# Nanobody variants against a gamma-glutamylcyclotransferase AIG2-like domain-containing protein

Target sequence: MTERLFVYGTLRRGSRHPWAAKLAASATCLGEARYNGRLYRITHYPGVVPSTQPDEWAYGDVFELRDPEILTALDAYEGCGPDDAEPTQYLRKLQKMTLADGTVVEAWMYVYNWSLENRERIKSGRFDEVES

Starting nanobody, numbered sequentially along the chain: QVQLQESGGGLVQPGGSLRLSCAASGFTFSIYDMYWVRQAPEKGLEWVSTIMWFGEITYYKDSVKGRFTVSRDNAKNTLYLQMNSLKPEDAAQYYCARGVKSYDPFAYRGQGTQVTVSS

All structures and binding effects described here are computed predictions, not measurements.

## K101->N and Y103->S

Q: Relative to the starting design, our first template, would K101->N with Y103->S be expected to raise or lower binding?

A: Lower it, most likely, and by a lot. In the binder's CDR3, K101 lies against target Y45, Y77 and Y90 and forms a salt bridge with E78, while binder Y103 rests on target I42, T43 and Y45. Shortening both probably removes too much contact, but the variant cannot be placed reliably on the target. The template stays.

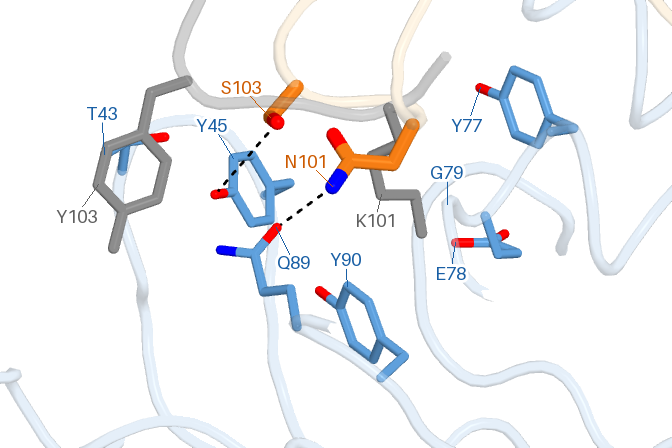
K101->N and Y103->S near target Y45, Y77 and E78, with old side chains gray, new ones orange and target residues blue. In every panel, a dashed line is a polar contact in that particular model; only those that persist from model to model count as bonds in the text.

## W53->Y

Q: Should the W53->Y variant be considered a downgrade from the template?

A: No, a predicted upgrade. Either ring at this CDR2 position packs against target W19 and A73, and binder Y103 even loses its contacts with target I42 and R119. The smaller ring may fit more comfortably, though the contacts do not explain the gain. Y53 is carried forward.

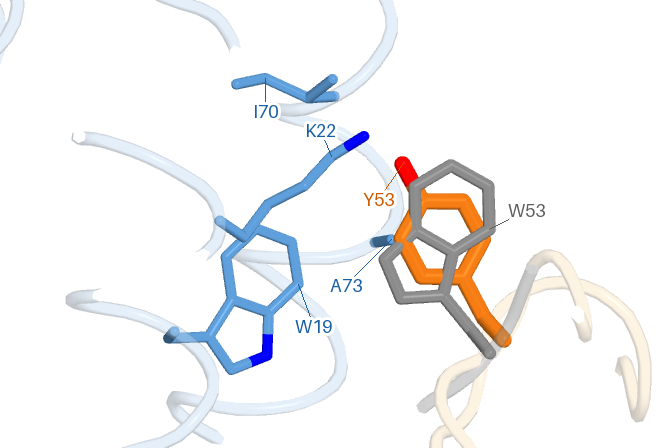
W53->Y beside target W19, K22, I70 and A73.

## F54->D and K101->N

Q: If you tried F54->D with K101->N, what outcome for binding would you anticipate?

A: Essentially no predicted change. In CDR2, D54 replaces packing against target K22 with a salt bridge to it. Binder N101 gives up lysine's aromatic contacts and its salt bridge to target E78. Gains around CDR2 may offset losses in CDR3, but neither mutation is tested alone. Neither is kept.

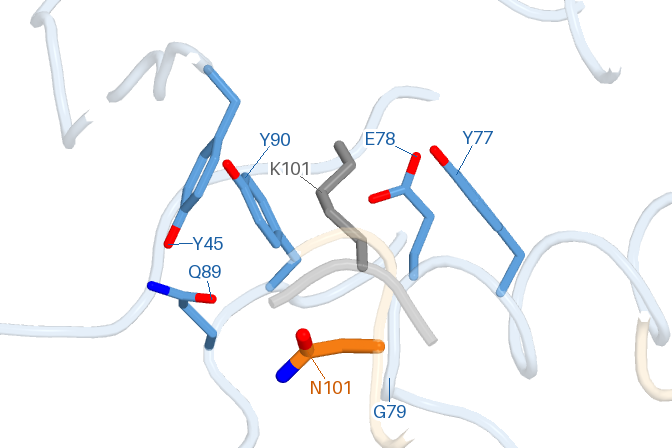
K101->N among target Y45, Y77, E78 and Y90.

## S102->D

Q: Does the S102->D variant show enhanced predicted affinity over the template?

A: No, diminished. S102 in CDR3 only grazes target H44 and Y45, and aspartate grazes H44 alone. A salt bridge appears between binder R98 and target D84, yet the design still slips. One possible cost is a carboxylate brought to the interface without a clear partner. Serine stays.

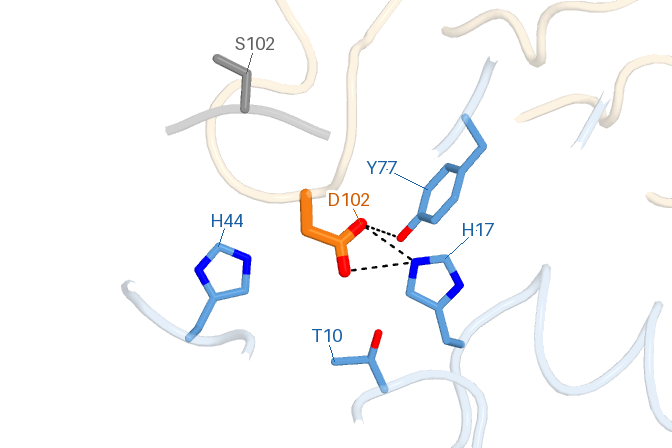
S102->D near target H17, H44 and Y77, with the old binder laid onto the new pose.

## K101->W

Q: Relative to the template, would K101->W be expected to raise or lower binding?

A: Lower it sharply, most likely. Lysine offers a slender hydrocarbon stem to target Y45, Y77 and Y90, a positive tip to E78, and a backbone hydrogen bond to Y77. Tryptophan is uncharged and may be too bulky for this spot, although no dependable pose emerges to show it. K101 is retained.

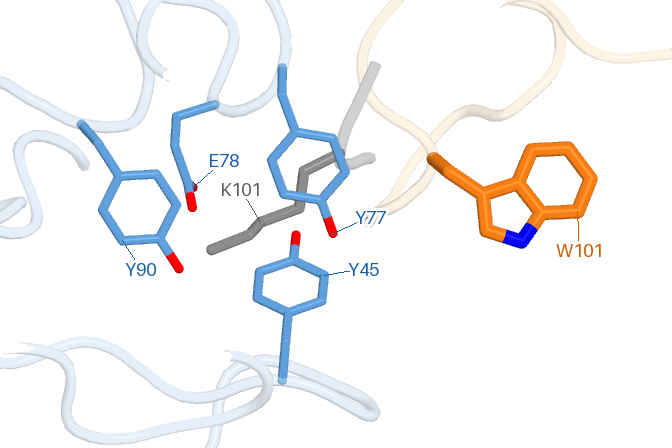
K101->W with target Y45, Y77, E78 and Y90.

## D33->M

Q: We would like to know whether the D33->M variant is a downgrade from the template.

A: No, it is a large predicted upgrade. D33 in CDR1 hydrogen-bonds to target W19, whereas methionine packs against P18, W19 and Y77. These rings form a largely nonpolar patch, which probably suits a flexible hydrophobic chain better than a charge that must shed water. Nearby, binder T50 gains contact with target P18, and binder Y53 takes over from F54 against target K22. M33 joins the template.

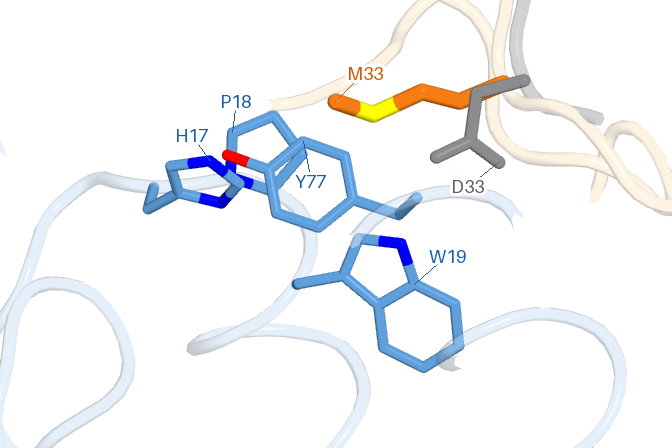
D33->M beside target H17, P18, W19 and Y77.

## E56->N and S102->Y

Q: What would you anticipate for binding if you tried E56->N with S102->Y?

A: A steep predicted decline. E56 in CDR2 forms a salt bridge with target K22, while neutral asparagine finds no lasting partner. Binder Y102 leans on target Q89, which serine only brushes, but binder Y32, M33 and T50 lose contacts with target D83, W19 and P18, respectively. The lost charge, the added bulk or both could be responsible. The template is unchanged.

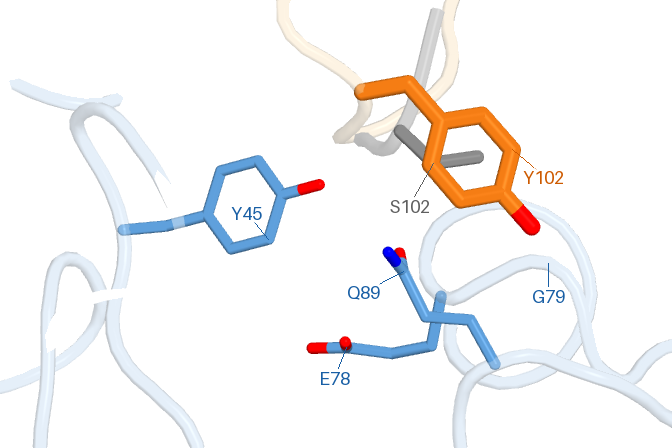
S102->Y near target Y45, E78, G79 and Q89.

## Y32->F and G99->K

Q: Does the variant with Y32->F and G99->K show enhanced affinity over the template?

A: No, predicted affinity is greatly diminished. Y32 in CDR1 rests on target A76 and hydrogen-bonds to D83, and phenylalanine lacks its hydroxyl. G99 in CDR3 sits close to target Y77, where lysine may have no room. Without a trustworthy pose, both explanations remain guesses. Neither mutation is kept.

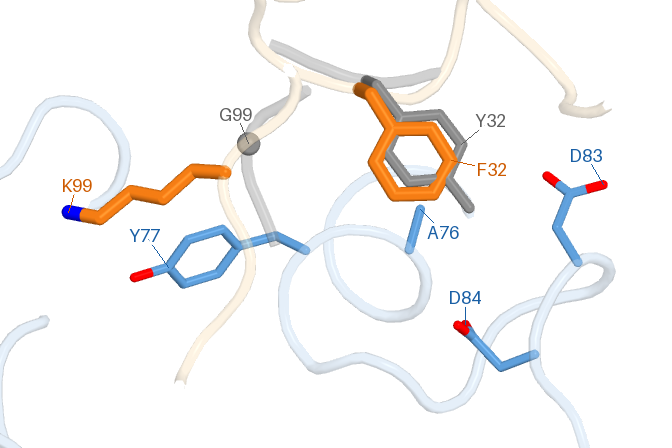
Y32->F and G99->K near target A76, Y77 and D83, with the variant laid onto the earlier design's pose.

## F54->N and Y59->F

Q: Would F54->N with Y59->F be expected to raise or lower binding relative to the template?

A: Raise it, most likely. Both lie in CDR2. F54 by now has no stable contact, and asparagine just reaches target K22. Binder F59 keeps tyrosine's packing against target P18 and adds A21. Dropping the hydroxyl may suit that nonpolar stretch of helix, but the credit cannot be divided. Both mutations enter the template.

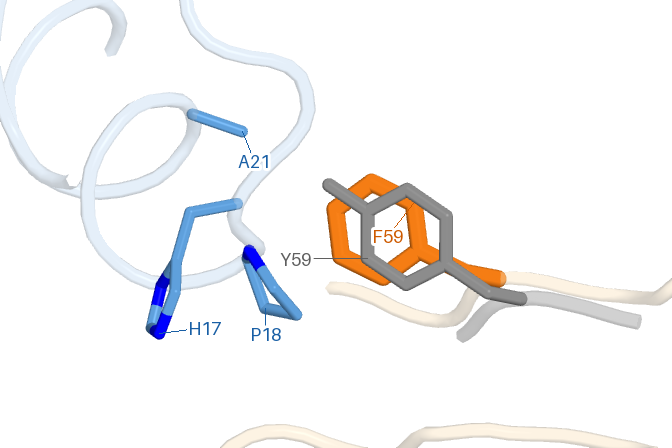
Y59->F beside target H17, P18 and A21.

## T28->A and Y53->D

Q: Should the variant with T28->A and Y53->D count as a downgrade from the template?

A: No, it is predicted to be a lateral move. A28 in CDR1 keeps the backbone hydrogen bond to target D83 but loses the side-chain one. Binder D53 leaves target W19, stays against A73 and forms a salt bridge with K22. The new charge pair may repay the lost contacts. The template stands.

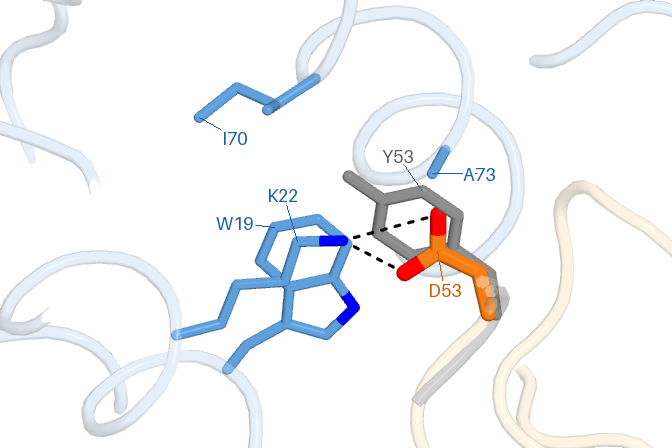
Y53->D with target W19, K22, I70 and A73.

## Y35->R and Y53->L

Q: If you tried Y35->R with Y53->L, what outcome would you anticipate?

A: A decline in predicted binding. Binder Y35 lightly touches target Y77, whereas arginine adds a charge with no steady partner on the target. Binder L53 still meets target W19 and A73 but loses K22, and binder I31 slips off target T72. Either mutation could carry the cost, and both are dropped.

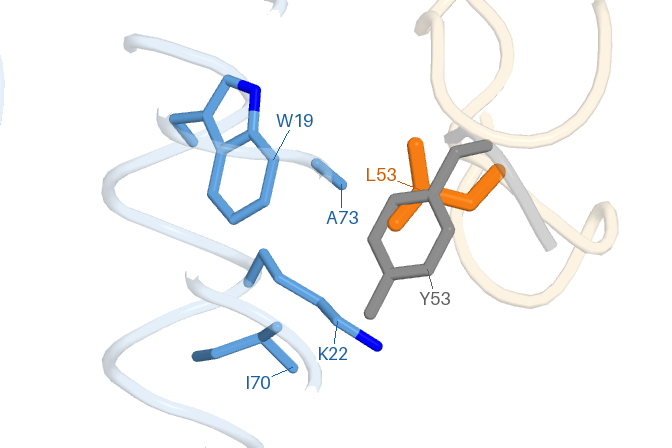
Y53->L near target W19, K22, I70 and A73.

## F27->K

Q: Is the F27->K variant predicted to have enhanced affinity over the template?

A: No, comparable. F27 in CDR1 only skims target D83, and lysine makes no persistent contact despite its opposite charge. Binder R98 gains a salt bridge to target D83 as binder T28 loses its backbone hydrogen bond there, changes that may roughly cancel. F27 stays.

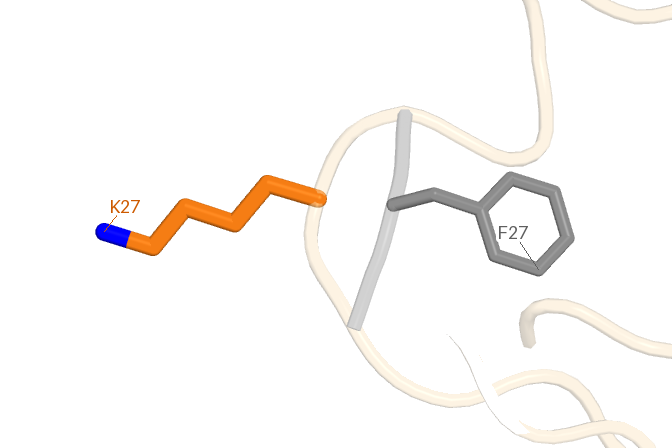
F27->K, with the old binder laid onto the new pose and no target residue close enough to draw.

## T28->R

Q: Relative to the template, would T28->R be expected to raise or lower binding?

A: Neither; it would likely leave binding unchanged. Arginine trades threonine's side-chain hydrogen bond to target D83 for packing against P82. The backbone bond to D83 survives, as it does with alanine, suggesting that this target loop tolerates quite different side chains here. T28 is retained.

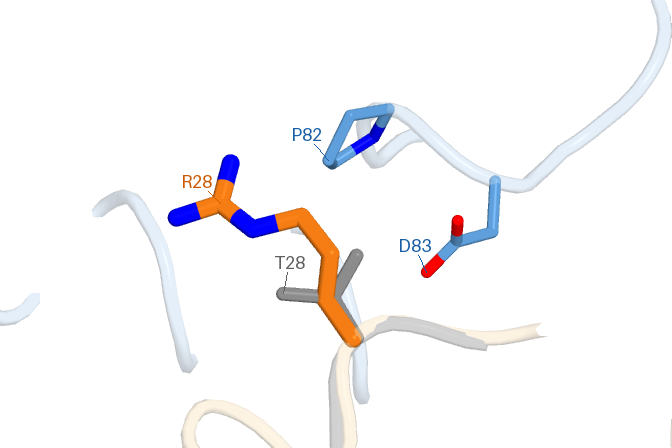
T28->R beside target P82 and D83.

## V100->Q

Q: We would like to know whether V100->Q should be considered a downgrade from the template.

A: No, the prediction is essentially a lateral move. V100 in CDR3 makes only glancing contact with target A76, Y77 and G79. Glutamine packs against G79 and hydrogen-bonds to target D84, but that bond may merely replace one with water. The template keeps valine.

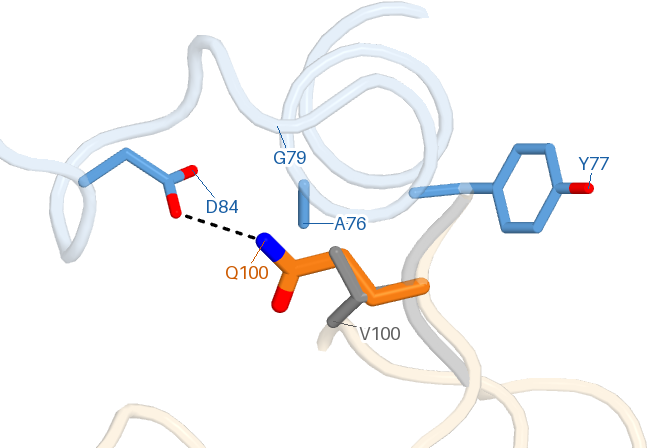
V100->Q near target A76, Y77, G79 and D84.

## I57->D and V100->W

Q: What outcome for binding would you anticipate from I57->D with V100->W?

A: A predicted decline. In CDR2, D57 swaps isoleucine's packing against target K22 for a salt bridge, perhaps a redundant one, since binder E56 already pairs with that lysine. Binder W100, for all its size, hardly reaches target Y77 and D84. The two effects cannot be separated, and neither mutation is kept.

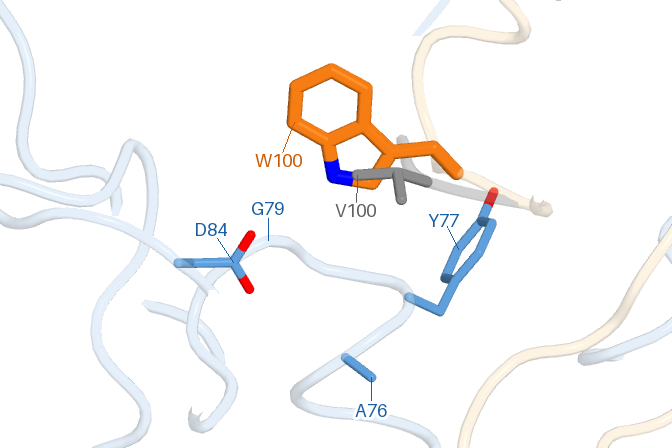
V100->W with target A76, Y77, G79 and D84.

## S102->N

Q: Does the S102->N variant show enhanced modelled affinity over the template?

A: No, diminished. Asparagine hydrogen-bonds to target Q89, where serine only brushes H44 and Y45, so the contacts do not account for the loss. Together with the aspartate and tyrosine variants, this suggests that the CDR3 loop prefers a small residue here. S102 remains.

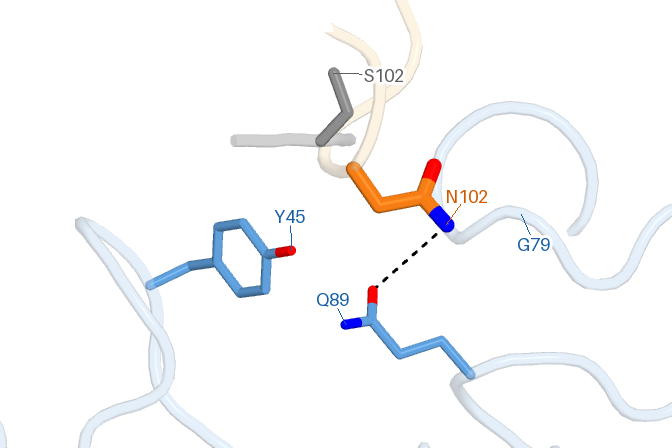
S102->N beside target Y45, G79 and Q89.

## M33->S

Q: Would M33->S be expected to raise or lower binding relative to the template?

A: Lower it greatly, most likely. Methionine spans target P18, W19 and Y77, while serine scarcely reaches W19. Because serine is neutral, methionine's advantage over aspartate probably involves filling this space as well as any benefit of removing a charge. M33 stays.

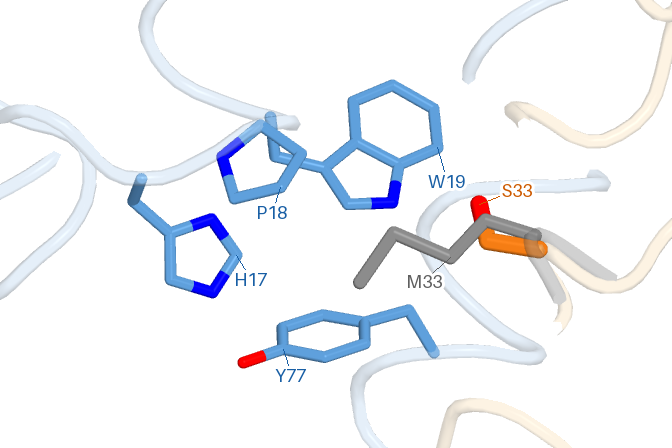
M33->S near target H17, P18, W19 and Y77.

## Y35->F

Q: Should the Y35->F variant be considered a downgrade from the template?

A: No, a lateral move is expected. Binder Y35 has only a marginal contact with target Y77, and phenylalanine has none that lasts, so the hydroxyl appears to contribute little. The template keeps Y35.

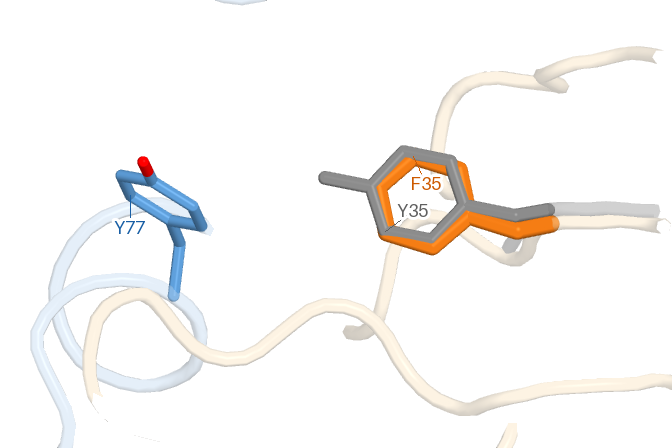
Y35->F beside target Y77.

## The final design: D33->M, W53->Y, F54->N and Y59->F

The best design overall carries these four mutations and is predicted to bind far better than the start, with a confidently modelled interface.

Final sequence: QVQLQESGGGLVQPGGSLRLSCAASGFTFSIYMMYWVRQAPEKGLEWVSTIMYNGEITFYKDSVKGRFTVSRDNAKNTLYLQMNSLKPEDAAQYYCARGVKSYDPFAYRGQGTQVTVSS

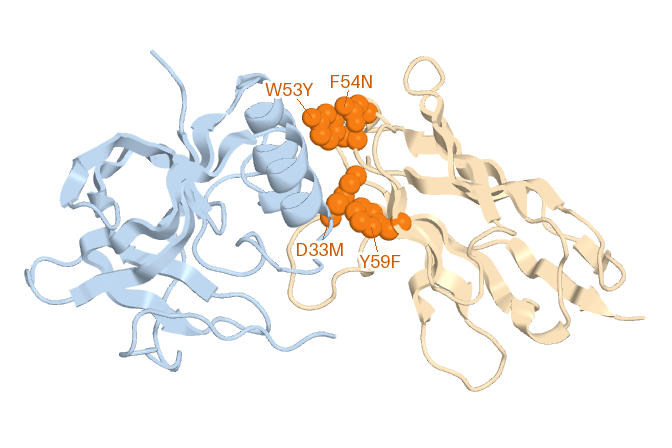
The final complex, with the target pale blue, the binder pale orange and side chains that differ from the start as orange spheres.

## What this target wants from a binder

The predictions favor nonpolar coverage of target P18, W19 and Y77, most clearly by methionine at binder position 33. Binder T50, M52, Y53 and F59 extend that coverage along the helix bearing P18 and W19. Tyrosine is preferred to tryptophan at 53, and F59 is favored together with a polar N54.

Around this patch, the favored design pairs binder E56 with target K22 and sets the long, positive K101 among target tyrosines beside E78. In CDR1, I31 lies on the target helix at T72, A73 and A76, while binder T28 and Y32 hydrogen-bond to target D83.

The predictions argue against short polar residues at binder position 33, tryptophan at 101 and larger replacements for S102. Shortening K101 and Y103 together also fares poorly, as do Y32->F with G99->K, Y35->R with Y53->L, and I57->D with V100->W. Positions 27, 28, 35 and 100 tolerate the single mutations tried, but an added hydrogen bond or salt bridge is no guarantee of better predicted binding.